# Mutating a helical minibinder against a Fusarium protein

The surface this binder covers is a patch of strands and adjoining loops. It belongs to a protein, or possibly one domain of it, encoded on chromosome 3 in the Fusarium sambucinum species complex.

Target sequence: MPTTSGTVSSFDGGNKITATFVVDGVQCTFNGSFDPPVGDFNSYDAKLDYSDIKQLTTQREFRGKVSSQNLIIDTNNGAKITSHSDKPISPVSQFSGRGSWEHS

Starting binder, 64 residues: QKDKDDEKKLAQKIRQIIIAIEAFLRNFLAFLAKNAGKDGKDGDDELRRQFKQFLKSILKVLLA

Predicted structure:
Amino acid sequence: MPTTSGTVSSFDGGNKITATFVVDGVQCTFNGSFDPPVGDFNSYDAKLDYSDIKQLTTQREFRGKVSSQNLIIDTNNGAKITSHSDKPISPVSQFSGRGSWEHS
Amino acid sequence: QKDKDDEKKLAQKIRQIIIAIEAFLRNFLAFLAKNAGKDGKDGDDELRRQFKQFLKSILKVLLA
Repeated sequence: MPTTSGTVSSFDGGNKITATFVVDGVQCTFNGSFDPPVGDFNSYDAKLDYSDIKQLTTQREFRGKVSSQNLIIDTNNGAKITSHSDKPISPVSQFSGRGSWEHS
Repeated sequence: QKDKDDEKKLAQKIRQIIIAIEAFLRNFLAFLAKNAGKDGKDGDDELRRQFKQFLKSILKVLLA
């Protein structure tokens, strides 16, 4: 299962996510909203697991979990974003949301 | 063909570094805007932590 490194940040009081990765020379950026909000979070060594760059297109629903210092996001079509923080993000919680991939 | 594969690997590393730089700068500017006119130990510690993580990610890409 291919993997690549990138970044994940939350913003707007933890309501929004932006995640950026490079896949086969293409920059793929995911922008979406958490439900419920997740605490402020920035990671510069997040990991994306995917099967095909076509998974990184259009609007996708996601579900995930914060487990103290770890964030896991699974999109509804099988892509997985993981990241680790040196500092606790929030209490253990589950979330869902929706976002869109853009290529540039 | 081998030279093209090496160029692709280098381009990938460069792109990964660039996106990390962009993310760090965006977060740094957001931090400055939120804390304009303030001095704070907690803010300085958070900024140092984020910079260290950013440097670790750059090193990881370079050593890969």

Every structure and verdict on binding here comes from prediction, not measurement. Each round mutates the working design, meaning the best binder so far. Residues are the binder's unless marked as the target's.

## Round 1: Arg26→Ser

What happens when a long, positive side chain in helix 1 becomes serine? Predicted affinity falls. Neither the starting binder nor the variant can be placed reliably on the target, so contacts offer no explanation. Arg26 stays.

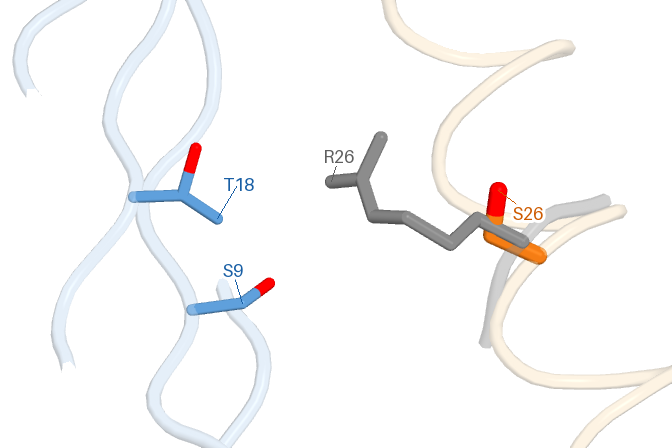
Arg26→Ser near target Ser9 and Thr18, with the old side chain gray, the new one orange and target residues blue. The close-ups each come from a single predicted structure, whose polar contacts are dashed; only those that persist from model to model count as bonds in the text.

## Round 2: Gln16→Tyr

How does tyrosine compare with glutamine at this helix 1 position? Predicted affinity rises sharply, and the binder now takes a well-defined pose. Tyr16 lies against target Ser5 and Gly6 and hydrogen-bonds to the backbone of target Tyr44. Those small strand residues plausibly leave room for a flat ring with a polar tip. Tyr16 joins the working design.

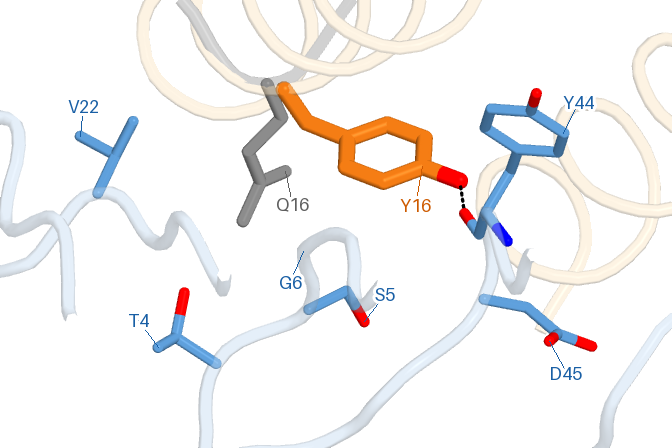
Gln16→Tyr with target Ser5, Gly6 and Tyr44.

## Round 3: Tyr16→Phe + Phe24→His + Lys34→Met

How do these three helix 1 mutations fare together? They underperform badly in silico and are dropped. No reliable pose remains, where previously Tyr16 made its backbone bond, Phe24 rested on target Tyr44 and Lys34 grazed target Asp40. Losing the tyrosine hydroxyl may matter, but its effect cannot be separated from the others.

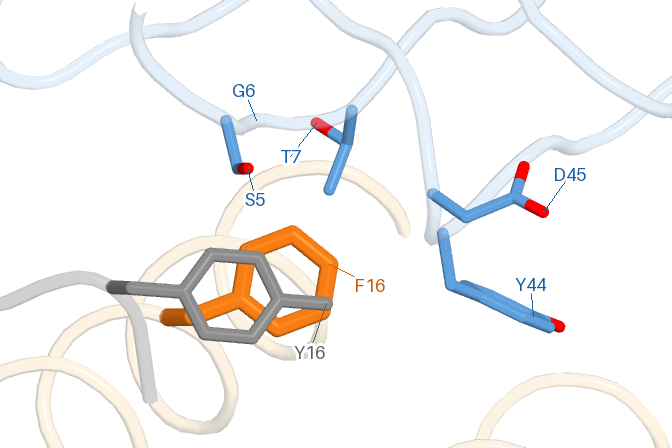
Tyr16→Phe with target Ser5, Gly6 and Tyr44.

## Round 4: Tyr16→His

What does a smaller polar ring do here? It is expected to reduce affinity, so Tyr16 stays. Histidine keeps tyrosine's contacts and also touches target Asp45, while Ile19 loses target Gln27. The smaller ring may cover the strand less well, though the contacts do not settle this.

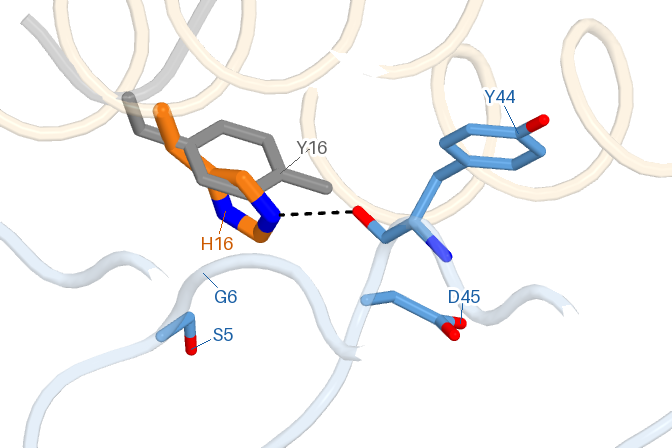
Tyr16→His with target Ser5, Gly6, Tyr44 and Asp45.

## Round 5: Ala30→Arg + Gln53→Ser + Phe54→Met

What follows from these mutations across both helices? The variant outperforms the working design in silico, and all three are carried forward. Arg30 reaches target Phe11, where alanine had no lasting contact; arginine's long, flat-ended side chain can suit an aromatic neighbour. Ser53 and Met54 keep their predecessors' contacts with target Asp86 and Tyr44, respectively. Gln50 now packs against target Asn42, and Ile19 leaves target Gln27. No single mutation can claim the gain.

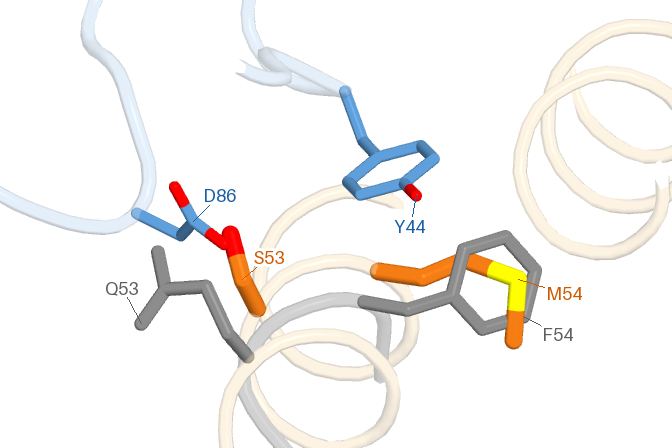
Gln53→Ser + Phe54→Met with target Tyr44 and Asp86.

## Round 6: Arg49→Ser + Gln50→Asp

What comes of making helix 2 more negative? Predicted affinity rises, and both mutations are kept. Arg49 touched target Asp86 and Lys87, so Ser49, which has no stable contact, probably relieves repulsion from that lysine. Asp50 retains glutamine's hydrogen bonds to target Asn42 and Tyr44, shifting its packing from the former to the latter.

Nearby, Ser53 gains contact with target Tyr44 and a hydrogen bond to target Asp86, which also forms a salt bridge with Lys56. Asn27 gives up hydrogen bonds to target Ser9, Asn42 and Tyr44.

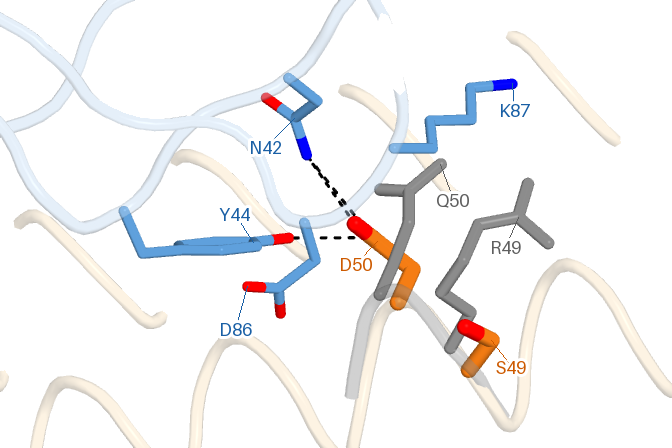
Arg49→Ser + Gln50→Asp with target Asn42, Tyr44, Asp86 and Lys87.

## Round 7: Ile19→Val + Ala20→Ile + Ala23→Gln

What if one side chain shrinks while two grow? Predicted affinity falls, and none is kept. Ile19 spanned target Thr20, Phe21 and Val22, whereas valine reaches only the first. Ile20 presses on target Tyr44, which alanine only brushed, and Gln23 keeps alanine's contacts with target Thr7 and Tyr44. Gln12 loses its hydrogen bonds to the target. Lost packing and crowding could both contribute.

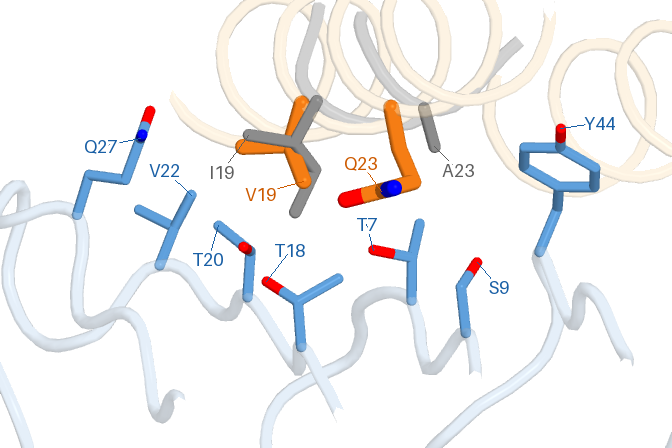
Ile19→Val + Ala23→Gln with target Thr7, Thr20, Val22 and Tyr44.

## Round 8: Tyr16→Glu + Ile19→Val

How does the same valine fare alongside glutamate at 16? The pair underperforms in silico and is set aside. Glu16 trades tyrosine's contacts for a hydrogen bond to target Thr4, while Val19 touches target Thr20 and Gln27 but misses target Phe21 and Val22. Asn27 regains its hydrogen bonds, apparently without making up for the lost packing.

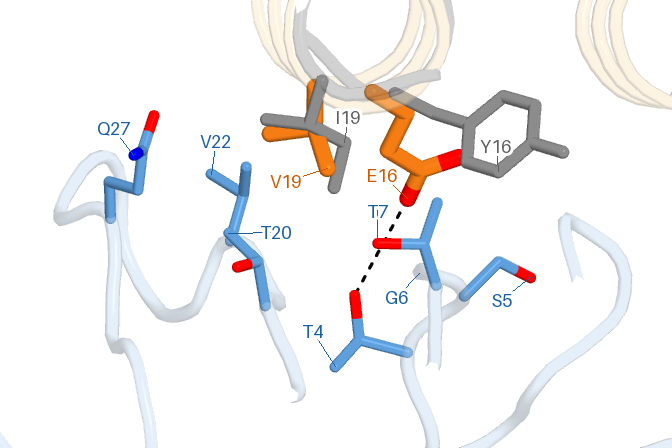
Tyr16→Glu + Ile19→Val with target Thr4, Thr20, Val22 and Gln27.

## Round 9: Asn35→His

What does histidine do at this later position in helix 1? Predicted affinity falls steeply, so Asn35 stays. The variant has no dependable pose, yet Asn35 made no lasting contact with the target. The contacts leave this result unexplained.

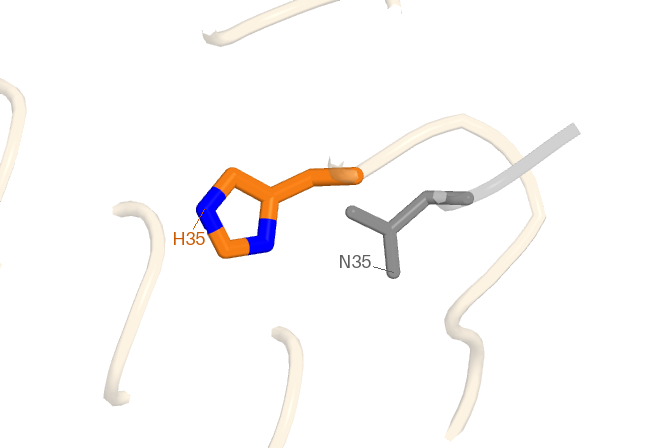
Asn35→His overlaid on the working design's pose, with no target residue near enough to draw.

## Round 10: Met54→Trp + Lys60→Asn

How does helix 2 respond to a larger side chain and one less charge? The pair is expected to reduce affinity greatly and is discarded. Asn60 loses lysine's salt bridge to target Asp45. Trp54 touches target Tyr44 as methionine did, but Ser53 no longer does. The missing charge pair, tryptophan's bulk or both may be responsible.

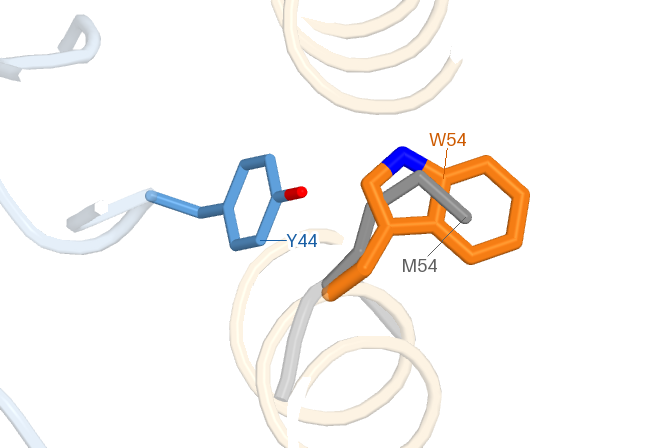
Met54→Trp with target Tyr44.

## Round 11: Glu22→Met + Lys56→Asn

What if each helix exchanges a charged residue for a neutral one? Predicted affinity falls a long way, and neither mutation is kept. The pose becomes uncertain. Glu22 only skimmed target Gln27, whereas Lys56 paired with target Asp86, making that salt bridge the likelier loss to matter, though it is not isolated here.

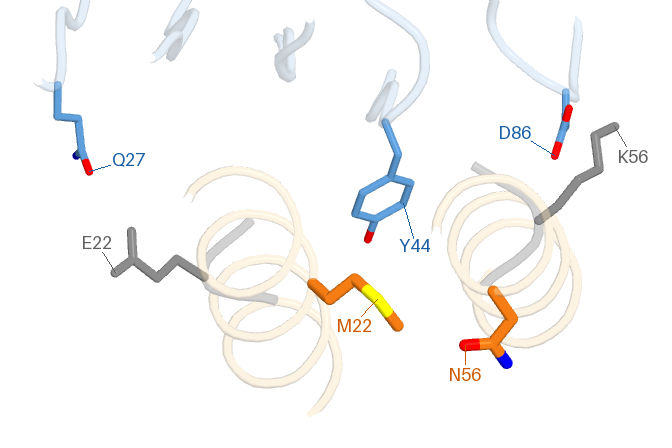
Glu22→Met + Lys56→Asn overlaid on the working design's pose, with target Gln27, Tyr44 and Asp86.

## Round 12: Tyr16→Glu + Glu22→Arg + Lys56→Arg

How does glutamate at 16 fare with two new arginines? The combination underperforms in silico and is dropped. Glu16 bonds to target Thr4 and touches target Ser5, but lacks tyrosine's contacts with target Gly6 and Tyr44. Arg22 still just grazes target Gln27, and Arg56 preserves the bridge to target Asp86. Asn27 recovers its bonds, while Ser53 loses its round 6 gains.

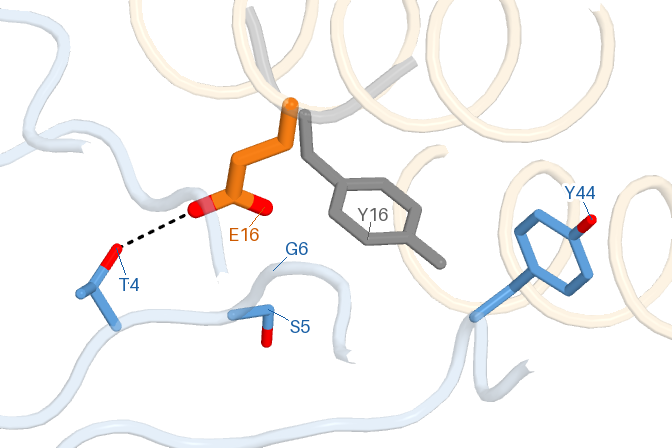
Tyr16→Glu with target Thr4, Ser5, Gly6 and Tyr44.

## Round 13: Tyr16→Glu

What does that glutamate do alone? Predicted affinity falls sharply, so Tyr16 stays. Of tyrosine's contacts, only the one with target Ser5 survives, although Asn27 again recovers its bonds. A flexible acid seems a poor substitute for the ring. The milder declines in rounds 8 and 12 might reflect Glu16's bond to target Thr4, absent here.

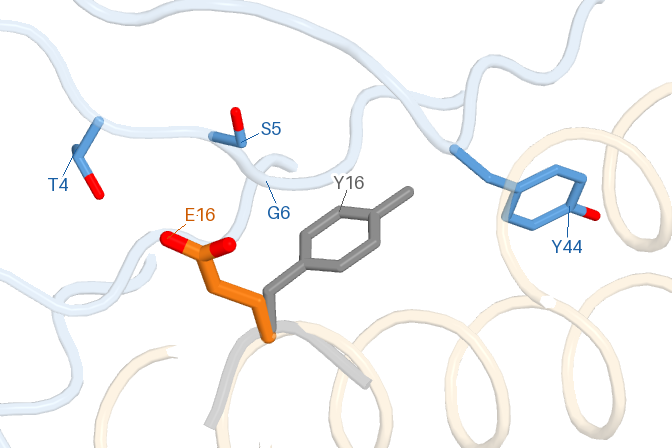
Tyr16→Glu beside target Thr4, Ser5, Gly6 and Tyr44.

## Round 14: Ala20→Ile

What does isoleucine at 20 do by itself? It is expected to reduce affinity, and Ala20 remains. As in round 7, Ile20 leans on target Tyr44, Tyr16 moves from target Gly6 toward target Thr4 and Val22, and Gln12 loses its bonds to those same two residues. The repetition suggests that bulk here nudges helix 1 out of place.

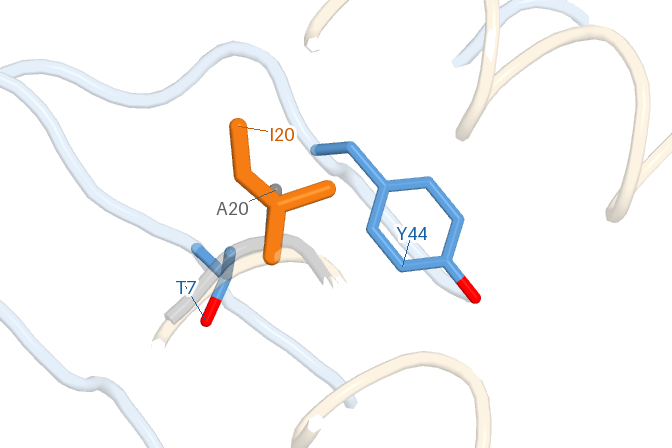
Ala20→Ile with target Thr7 and Tyr44.

## Round 15: Asp5→Lys + Tyr16→Gln + Arg30→Ile

What if glutamine returns to 16 with two other mutations? The variant underperforms heavily in silico and is rejected. Gln16 bonds to target Thr4 and touches target Ser5, but lacks the backbone bond to target Tyr44. Ile30 loses target Phe11, and position 5 has no stable contact either way. The pose shifts, with Asn27 replacing Asp50 in bonding to target Asn42 and Tyr44. The losses at 16 and 30 are plausible causes.

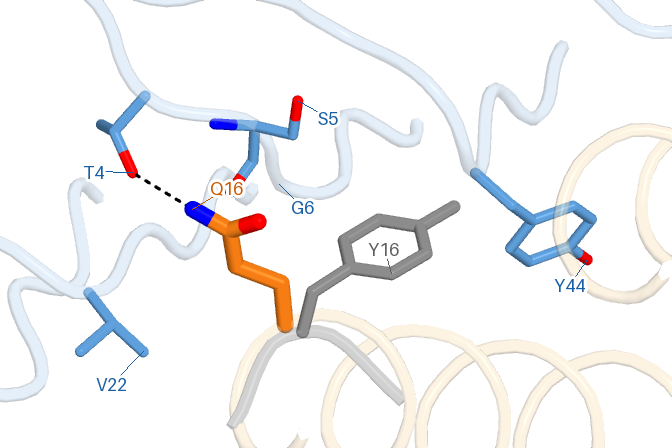
Tyr16→Gln with target Thr4, Ser5, Gly6 and Tyr44.

## Round 16: Ile19→His + Arg30→Val + Lys60→Tyr

How do these three widely spaced mutations fare? Predicted affinity falls steeply, and none is carried forward. No trustworthy pose emerges. The original residues supplied packing on target Thr20, Phe21 and Val22, contact with target Phe11 and the bridge to target Asp45. Losing any of these could contribute.

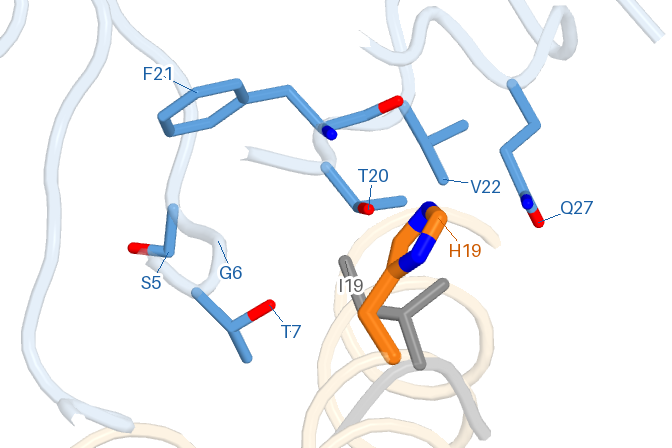
Ile19→His overlaid on the working design's pose, with target Thr20, Phe21 and Val22.

## Round 17: Ala23→Gln

What does glutamine at 23 do alone? Predicted affinity is essentially unchanged, and Ala23 stays. Gln23 keeps the packing on target Thr7 and Tyr44 and adds hydrogen bonds to target Thr7 and Asn42 and to the backbone of target Val8 and Ser43. These may only repay the cost of stripping water from the amide.

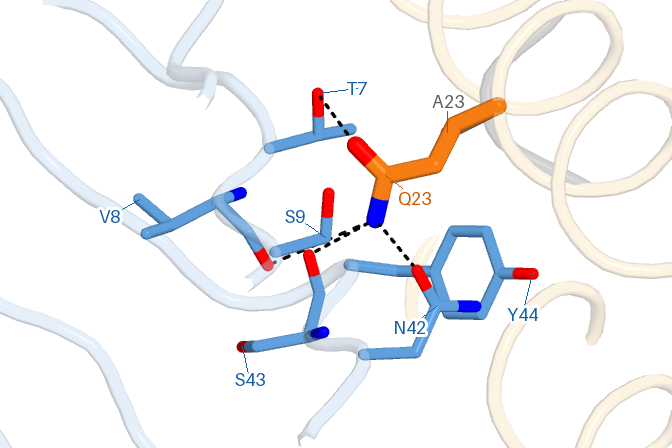
Ala23→Gln with target Thr7, Val8, Asn42, Ser43 and Tyr44.

## Round 18: Arg26→Tyr + Lys34→Phe

What if two positive side chains become aromatic? The pair is expected to reduce affinity severely and is not kept. The binder can no longer be placed reliably. In the working design, Arg26 lightly brushes target Thr7 and Thr20, while Lys34 forms a salt bridge with target Asp40. Phenylalanine cannot supply that bridge, which may explain part of the decline.

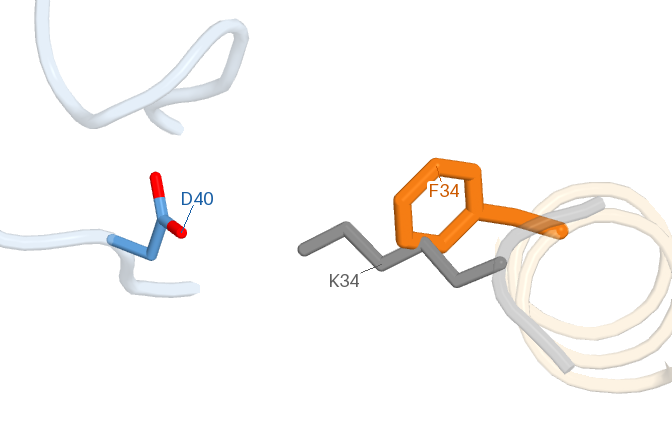
Lys34→Phe overlaid on the working design's pose, with target Asp40.

## Round 19: Gln12→Arg + Ala20→Ser

How do arginine at 12 and serine at 20 fare? They underperform in silico, leaving the working design as it is. Gln12 hydrogen-bonded to target Thr4 and the backbone of target Val22, also resting against that valine, but Arg12 holds no lasting contact. Ser20 grazes target Thr7 and Tyr44 as alanine did, so position 12 is the likelier cause.

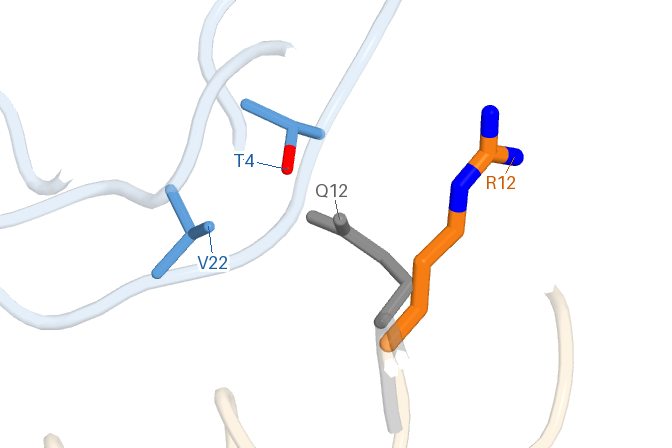
Gln12→Arg with target Thr4 and Val22.

## What this target wants from a binder

The best design overall comes from round 6 and far outperforms the start in silico, with a confidently modelled interface. It carries Gln16→Tyr + Ala30→Arg + Arg49→Ser + Gln50→Asp + Gln53→Ser + Phe54→Met.

Final sequence: QKDKDDEKKLAQKIRYIIIAIEAFLRNFLRFLAKNAGKDGKDGDDELRSDFKSMLKSILKVLLA

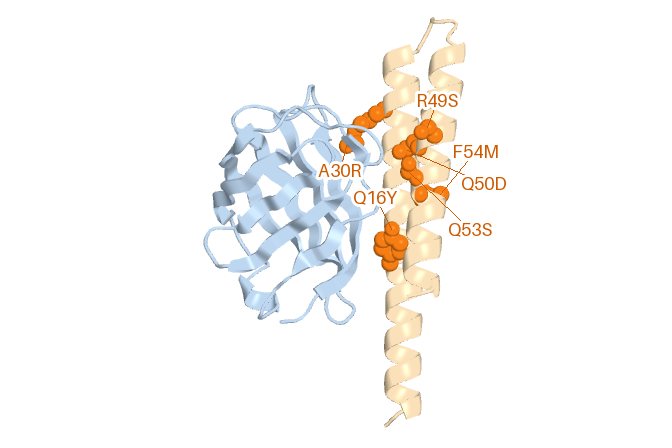
The final complex, with the target pale blue, the binder pale orange and side chains that differ from the start as orange spheres.

On helix 1, the predictions most clearly favor tyrosine at 16, covering target Ser5 and Gly6 and bonding to the backbone of target Tyr44. They also favor a small residue at 20 and, on evidence from combined mutations, an amide at 12, isoleucine at 19 and arginine at 30.

Target Tyr44 is the hub of the modelled interface, surrounded by nonpolar Ala23, Phe24 and Met54 and short, polar Asp50, Ser53 and Ser57. Positive side chains at 34, 56 and 60 pair with target Asp40, Asp86 and Asp45, respectively.

The predictions disfavor replacing Tyr16, adding bulk at 20, serine at 26 and histidine at 35. Less directly, they argue against removing the salt bridges or placing a positive charge at 49 beside target Lys87. Extra hydrogen bonds alone, as position 23 shows, need not raise predicted affinity.